# Side-chain swaps in a minibinder for a luciferase domain-containing protein

The target is a bacterial luciferase domain-containing protein.

Target sequence: MSNADPVAMPHRPGPRPSTTSTNPHTQLDQQPDDDQPRQYLIGQLIDLPGVVWASSMISVPGARALTLPRGRAQGPPDSFMVDTEFAHLHPAPDHSLHLVLPPTAAKAAIEAGWAEQHPVARLGIIAPGAVMVYAPRDAYEADIAAGLVMASYAYATGAEPPLRSEPGTTPGPEGTA

Starting binder sequence: QSLFTKKEHKEKKAVLKEYQENDPKVFKKRFDKFVKYLKDNGLYDPGYTEDDLIDLLTEILIV

The two are predicted to dock like this:
């Protein structure tokens, strides 16, 4: 697997979660016991440059959306779910995410067991790369989910995904400090 | 049968209308696929206005 592949991941352990086959598209089992994995995931994403966090206007109450200002939403139209919203995180007890990936990355995440295509995307009504990412059960799985959100972010901004360990635009050690 | 309260539905419909204004070609492409889905599944009524169809789309678009 080349270093240029932004979505390289191991297979998700265990069986695929049960989910609904239509809207509301909900994960029905295998959620974590508490909110710590979701809080850890949010902490990895909170500083993504240009992301405007909001209540999702297209999901359930309590869902937190990642959106972009118009000037930063430079990806193709098929990189967004609606308008400039490219991802959202469901609240307890669901804890799953919806996000949009490039079709090849979406296929890879699905094949590795981390995601499934959104039922409305299957119908051709929304972006073909719209997927549910299953609720992370611990910090390891939250790292995987964060990588998928960052790939979605790169798609939505028209840029390559940022490295997962680097904060946004804050000064770095190699002479940008 | 609605997934949302009347207030939530109204707010989400407003998001779709803004989407239609901001990205009309993308919205139309997806909207036409939604109408095709309704027709293919026996859910389309020729009496539906565009506003009725946007109401239906509001209920099924991403949750």
């Amino acid at each position: 697997m080349s270093n240029a592949d932004p979505v390289a991941m191991p297979h998700r352990p265990g069986p695929r979660p049960s989910t609904t086959s239509t809207n509301p598209h909900t994960q029905l089992d295998q959620q974590p016991d508490d909110d710590q994995p979701r809080q850890y995931l949010i902490g990895q994403l909170i500083d993504l440059p240009g992301v405007v966090w909001a209540s999702s206007m297209i999901s359930v109450p309590g869902a937190r959306a990642l959106t972009l200002p118009r000037g930063r939403a430079q990806g193709p139209p098929d990189s967004f779910m609606v308008d400039t919203e490219f991802a959202h995180l469901h609240p307890a007890p669901d804890h799953s995410l919806h996000l949009v990936l490039p079709p090849t990355a979406a296929k890879a995440a699905i094949e590795a067991g981390w995601a499934e295509q959104h039922p409305v995307a299957r119908l051709g009504i929304i972006a073909p790369g719209a997927v549910m990412v299953y609720a992370p059960r611990d910090a390891y799985e939250a790292d995987i989910a964060a990588g998928l959100v960052m790939a979605s972010y790169a798609y939505a901004t028209g840029a390559e995904p940022p490295l997962r360990s680097e904060p946004g635009t804050t000064p770095g050690p190699e002479g940008t400090a | 049968q609605s997934l949302f309260t009347k207030k939530e539905h109204k707010e989400k419909k407003a998001v779709l209308k803004e989407y239609q204004e901001n990205d009309p070609k993308v919205f139309k492409k997806r909207f036409d696929k939604f109408v095709k889905y309704l027709k293919d599944n026996g859910l389309y009524d020729p009496g539906y206005t565009e506003d009725d169809l946007i109401d239906l789309l509001t209920e099924i678009l991403i949750v």

All structures and outcomes here are computed predictions, and none has been tested experimentally.

## Helices 1 and 2 and the C-terminal loop

The starting binder is the first baseline. Its K12 hydrogen-bonds to the backbone of target M57 and S59, and its I62 rests on target I58. How does a variant with K to Y at position 12 and I to Q at position 62 fare?

Result: It scores below the baseline and is dropped. The binder cannot be placed reliably, and the effects of the two swaps cannot be separated.

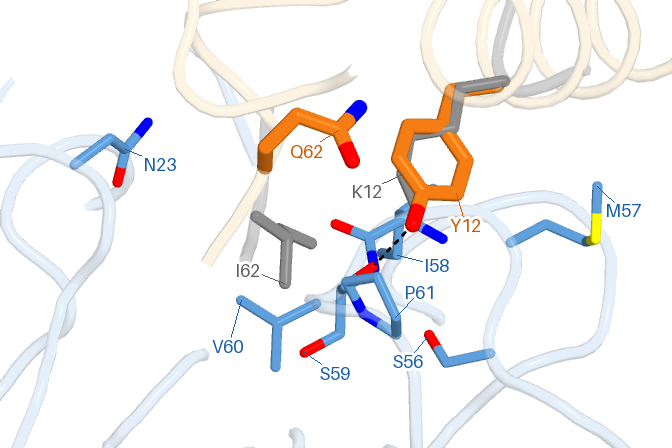
K to Y at position 12 and I to Q at position 62, with old side chains gray, new ones orange, and target N23 and S56 to P61 blue. Only one of the repeated predictions is pictured each time, with dashes for its possible hydrogen bonds; a bond that most other predictions lack is treated as absent in the text.

Binder Y19 in helix 1 lies against target V82, and binder Y37 in helix 2 against target L123. What follows from Y to D at position 19 with Y to Q at position 37?

Result: Predicted affinity falls, so both tyrosines stay. No dependable binding arrangement emerges. Smaller polar side chains probably cover these nonpolar target residues poorly, though either swap could be responsible.

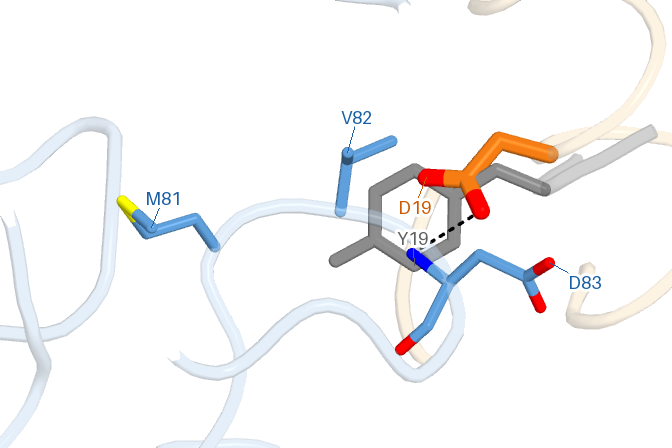
Y to D at position 19, beside target M81, V82 and D83.

Binder N22 in helix 1 only grazes target R70 and D83. What does N to R at position 22 do?

Result: The swap is predicted to be neutral and is not kept. The arginine forms a salt bridge with target D83 but also lies against the positive R70, so attraction and repulsion may cancel. Binder I62 also loses contact with target I58.

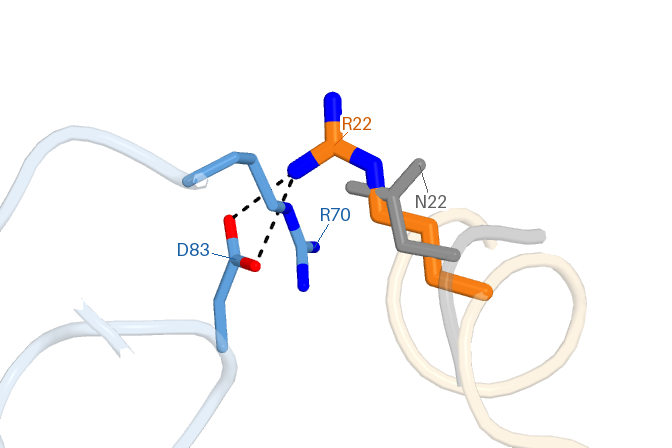
N to R at position 22, with target R70 and D83.

## The target surface around I125

Binder F34 in helix 2 leans on target I125. How does F to I at position 34 compare with the baseline?

Result: The calculation disfavors it, and F34 stays. The modelled placement is too uncertain to give contacts. Isoleucine is also hydrophobic, which suggests that the ring's size or shape matters, either at the interface or within the binder.

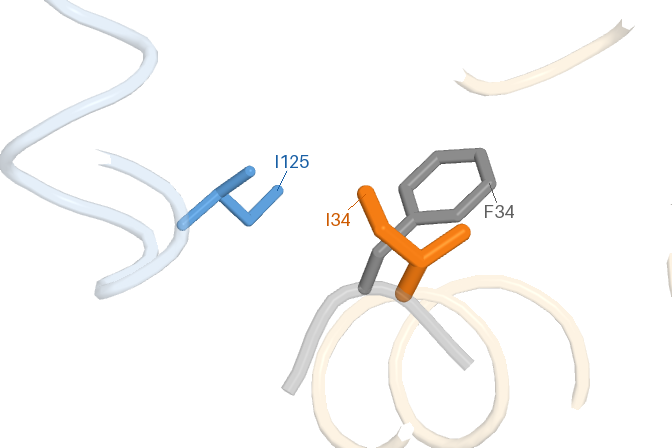
F to I at position 34, next to target I125.

Binder I60 in helix 3 makes a backbone hydrogen bond to target N23. What is the effect of I to F at position 60?

Result: The predicted gain is large, and this variant becomes the baseline. F60 keeps the hydrogen bond and settles against target N23, V120 and I125, probably filling a largely nonpolar space that isoleucine leaves open. Elsewhere, binder K33 reaches target I125, binder I62 moves from target I58 to V60, and binder V63 takes up the I58 contact. Binder L3 leaves target P24.

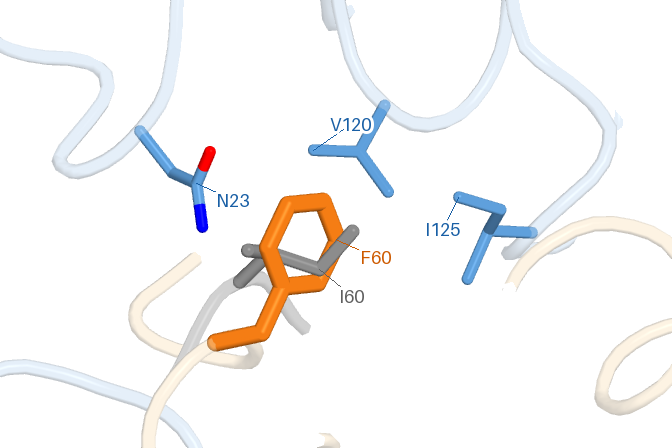
I to F at position 60, among target N23, V120 and I125.

## Helix 1 and the binder's C terminus

Binder E18 sits near target D83, and both are negatively charged. What happens with E to G at position 18?

Result: Predicted affinity hardly moves, and E18 is retained. Glycine has no lasting target contact, while binder F4 now meets target P61. Any relief from repulsion may be offset by glycine's low helix propensity.

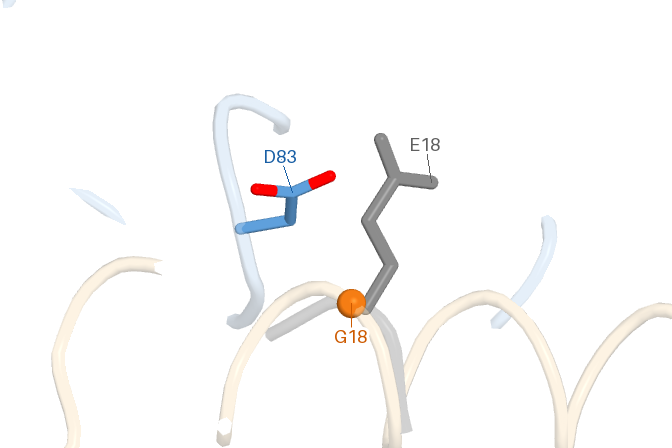
E to G at position 18, near target D83.

In this baseline, binder K12 touches target M57 and bonds to its backbone, while binder I62 touches target P24 and V60. How do K to R at position 12 and I to V at position 62 perform together?

Result: The pair is predicted to be beneficial, and both swaps enter the baseline. R12 still touches target M57 and bonds to the backbone of S56, M57 and S59. V62 adds target S59 to the existing contacts, and binder V63 gains a backbone hydrogen bond to target H118. Arginine's broad hydrogen-bonding tip plausibly suits the exposed loop backbone, but neither swap can be credited alone.

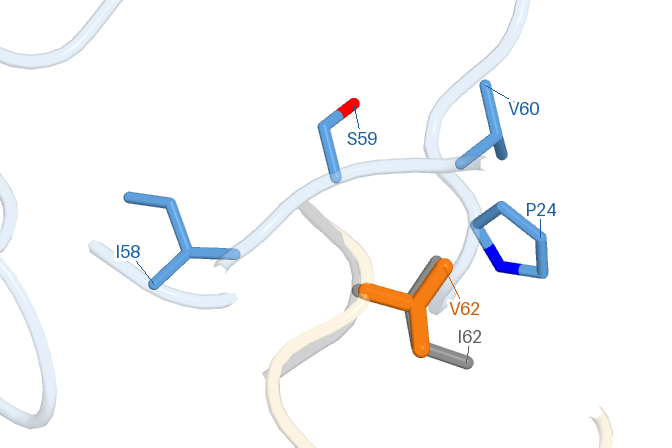
I to V at position 62, with target P24, I58, S59 and V60.

The binder's terminal V63 nestles against target I58 and H118, and its backbone bonds to target H98, H118 and the backbone of I58. What comes of V to Q at position 63?

Result: This is a predicted loss, so valine stays. Glutamine merely brushes target N23, P24 and H25, and binder L61 comes away from target I58. A polar side chain seems unable to keep the terminus seated.

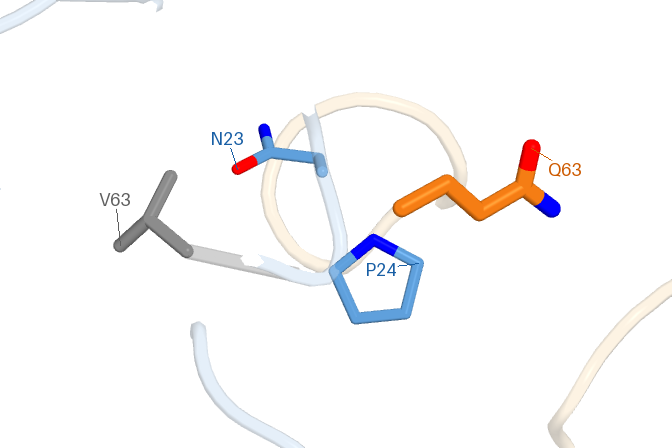
V to Q at position 63 near target N23 and P24, with the old binder overlaid on the new pose.

Binder R12 lies along target M57 and bonds to the backbone of S56, M57 and S59. Where does R to W at position 12 rank?

Result: It scores far below the baseline and is discarded. Tryptophan touches target M57, S59 and V60 but keeps only the hydrogen bond to M57. Among other changes, binder K33 and Y37 both lose target I125. The bulky ring apparently cannot make up for the lost bonds and may disturb the wider fit.

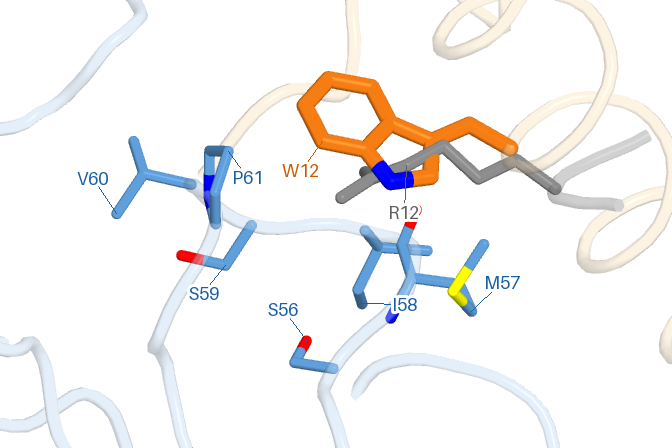
R to W at position 12, against the target loop from S56 to P61.

## Helix 2 and the terminal side chain

Binder K33 rests on target G124 and I125. What does K to A at position 33 change?

Result: The variant scores level with the baseline, which keeps K33. Alanine makes the same contacts, suggesting that lysine's charged end contributes little. Binder L61 loses target I58 and binder V63 loses its bonds to target H98 and H118, without an evident net cost.

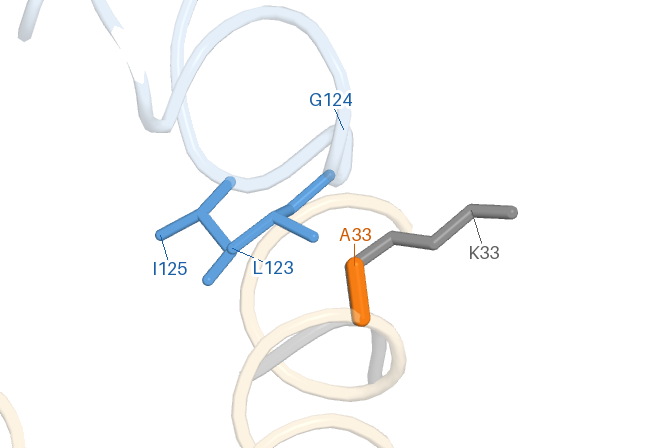
K to A at position 33, beside target L123, G124 and I125.

Binder V63 sits against target I58 and H118, held also by backbone hydrogen bonds. How does V to I at position 63 fare?

Result: The calculation has no clear preference, and valine remains. Isoleucine keeps both neighbors and also reaches target N23, M81 and H88, while its backbone trades the bond to target H98 for one to H25. The site seems to accept a larger nonpolar group without rewarding it.

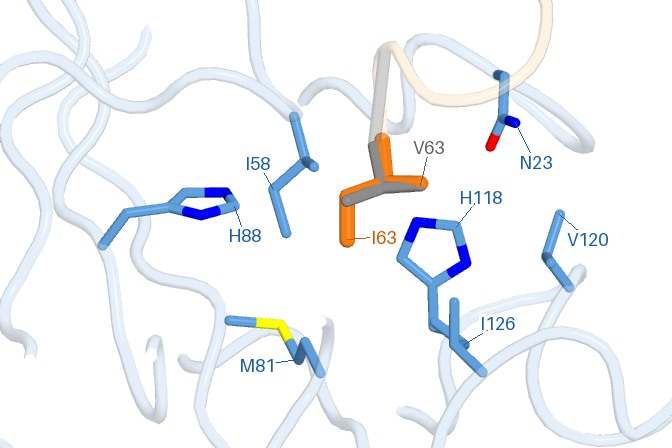
V to I at position 63, with target residues including N23, I58, M81, H88 and H118.

Binder Y37 covers target L123 and I125. What is the outcome of Y to R at position 37?

Result: The swap is predicted to be deleterious and is not adopted. Arginine touches target G124 and I125, and both it and binder K33 form salt bridges with target D78. However, the binder shifts, and its R12 gives up target S56 and M57 while gaining I58. The new charge pairs may draw the binder out of a better overall fit.

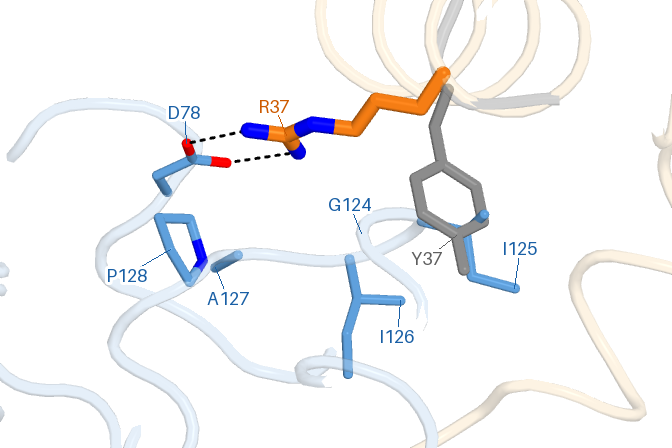
Y to R at position 37 near target D78, G124 and I125, with the old binder overlaid on the new pose.

Binder V63 still contacts target I58 and H118. What about V to M at position 63?

Result: There is no clear predicted gain or loss, so the baseline stands. Methionine keeps those contacts and the backbone bond to target I58, and extends to target M81, H88 and I126. Its other backbone bonds switch to target S59 and H90. As with isoleucine, nonpolar character seems to matter more than reach.

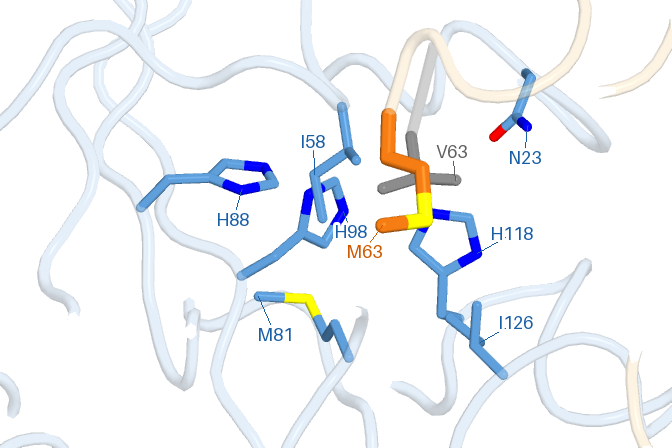
V to M at position 63, with target residues including I58, M81, H88, H118 and I126.

## Aromatic residues of helices 1 and 2

Binder Y19 lies over target V82 and D83, and binder F34 meets target I125. How does the calculation treat Y to L at position 19 with F to L at position 34?

Result: Predicted affinity falls sharply, and both rings are kept. No trustworthy placement is found. Together with the earlier variants at these positions, this suggests a preference for aromatic side chains, although the loss cannot be divided between the swaps.

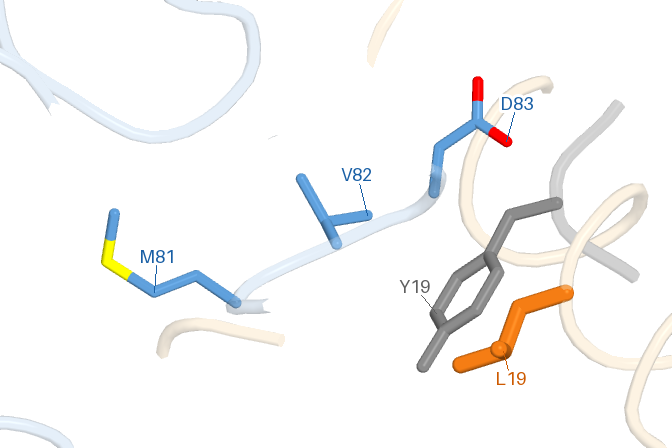
Y to L at position 19, beside target M81, V82 and D83.

## The N-terminal loop and helix 1

Binder F4, in the N-terminal loop, rests on target P61. What does F to L at position 4 bring?

Result: Predicted affinity rises, and L4 joins the baseline. Leucine itself only skims target P61, but binder E8 now meets that proline, binder L3 returns to target P24, and binder V63 bonds backbone to backbone with target H25. The hydrogen bonds from R12 to target M57 and from V63 to target H98 disappear, as does the contact of V62 with target S59. A smaller side chain may let its neighbors settle, but the contacts do not clearly explain the gain.

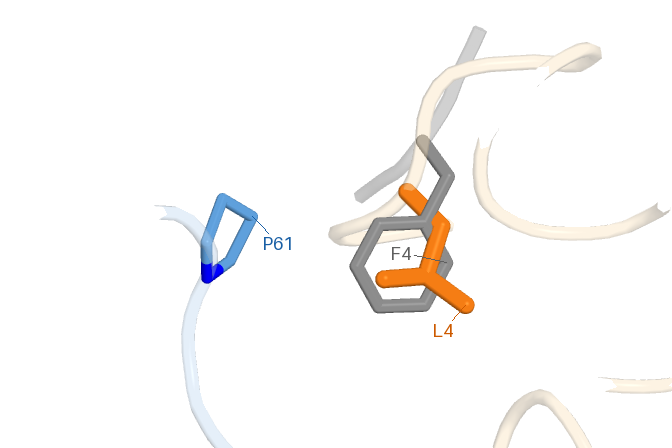
F to L at position 4, near target P61.

Binder R12 now bonds to the backbone of target S56 and S59 and touches M57. How does R to H at position 12 compare?

Result: It scores about the same, and arginine stays. Histidine bonds to the backbone of target S56 and M57 and still touches M57. Unlike tryptophan, this compact polar ring may fit the loop without unsettling other contacts.

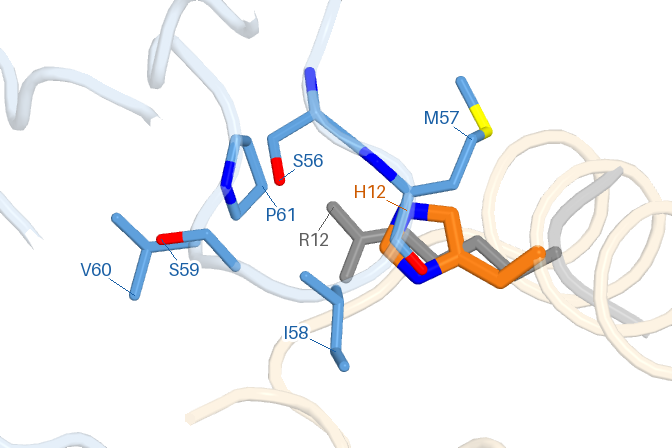
R to H at position 12, against the target loop from S56 to P61.

Binder E11 in helix 1 has only a glancing contact with target M57. What follows from E to L at position 11?

Result: The swap is predicted to be neutral and is left out. Leucine lies against target M57, and binder V63 gains target V120. The added nonpolar contact may be too exposed to contribute much.

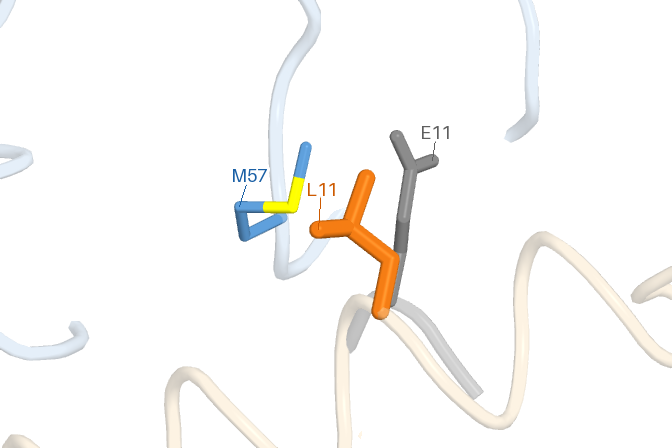
E to L at position 11, next to target M57.

## The whole interface

The best variant carries F to L at position 4, K to R at position 12, I to F at position 60 and I to V at position 62. It scores far above the starting binder, and its interface is predicted with confidence.

Final binder sequence: QSLLTKKEHKERKAVLKEYQENDPKVFKKRFDKFVKYLKDNGLYDPGYTEDDLIDLLTEFLVV

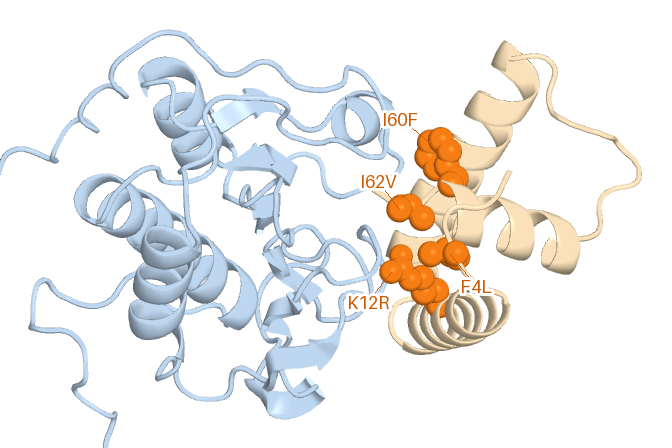
The final complex, with the target pale blue, the binder pale orange and the side chains that differ from the start as orange spheres.

The predictions favor a binder that covers the target's nonpolar V120, L123 and I125 with aromatic side chains. Binder F60 gives the largest predicted gain, and replacing F34 or Y37 alone is disfavored. Binder Y19 over target V82 also appears worth keeping, though it is only changed in paired swaps. Binder R30 forms a modelled salt bridge with target D78, but no variant tests it.

Along the target loop from S56 to P61, the predictions favor a side chain at binder position 12 that bonds to the backbone, such as arginine or histidine. They also favor leucine over phenylalanine at position 4, and a nonpolar residue at position 63, where valine, isoleucine and methionine score alike. Positions 11, 18, 22 and 33 tolerate the swaps tried.

The predictions argue against tryptophan at position 12, glutamine at position 63, and an arginine at position 37 whose salt bridge comes with a shift of the whole binder. Extra contacts alone do not reliably raise predicted affinity.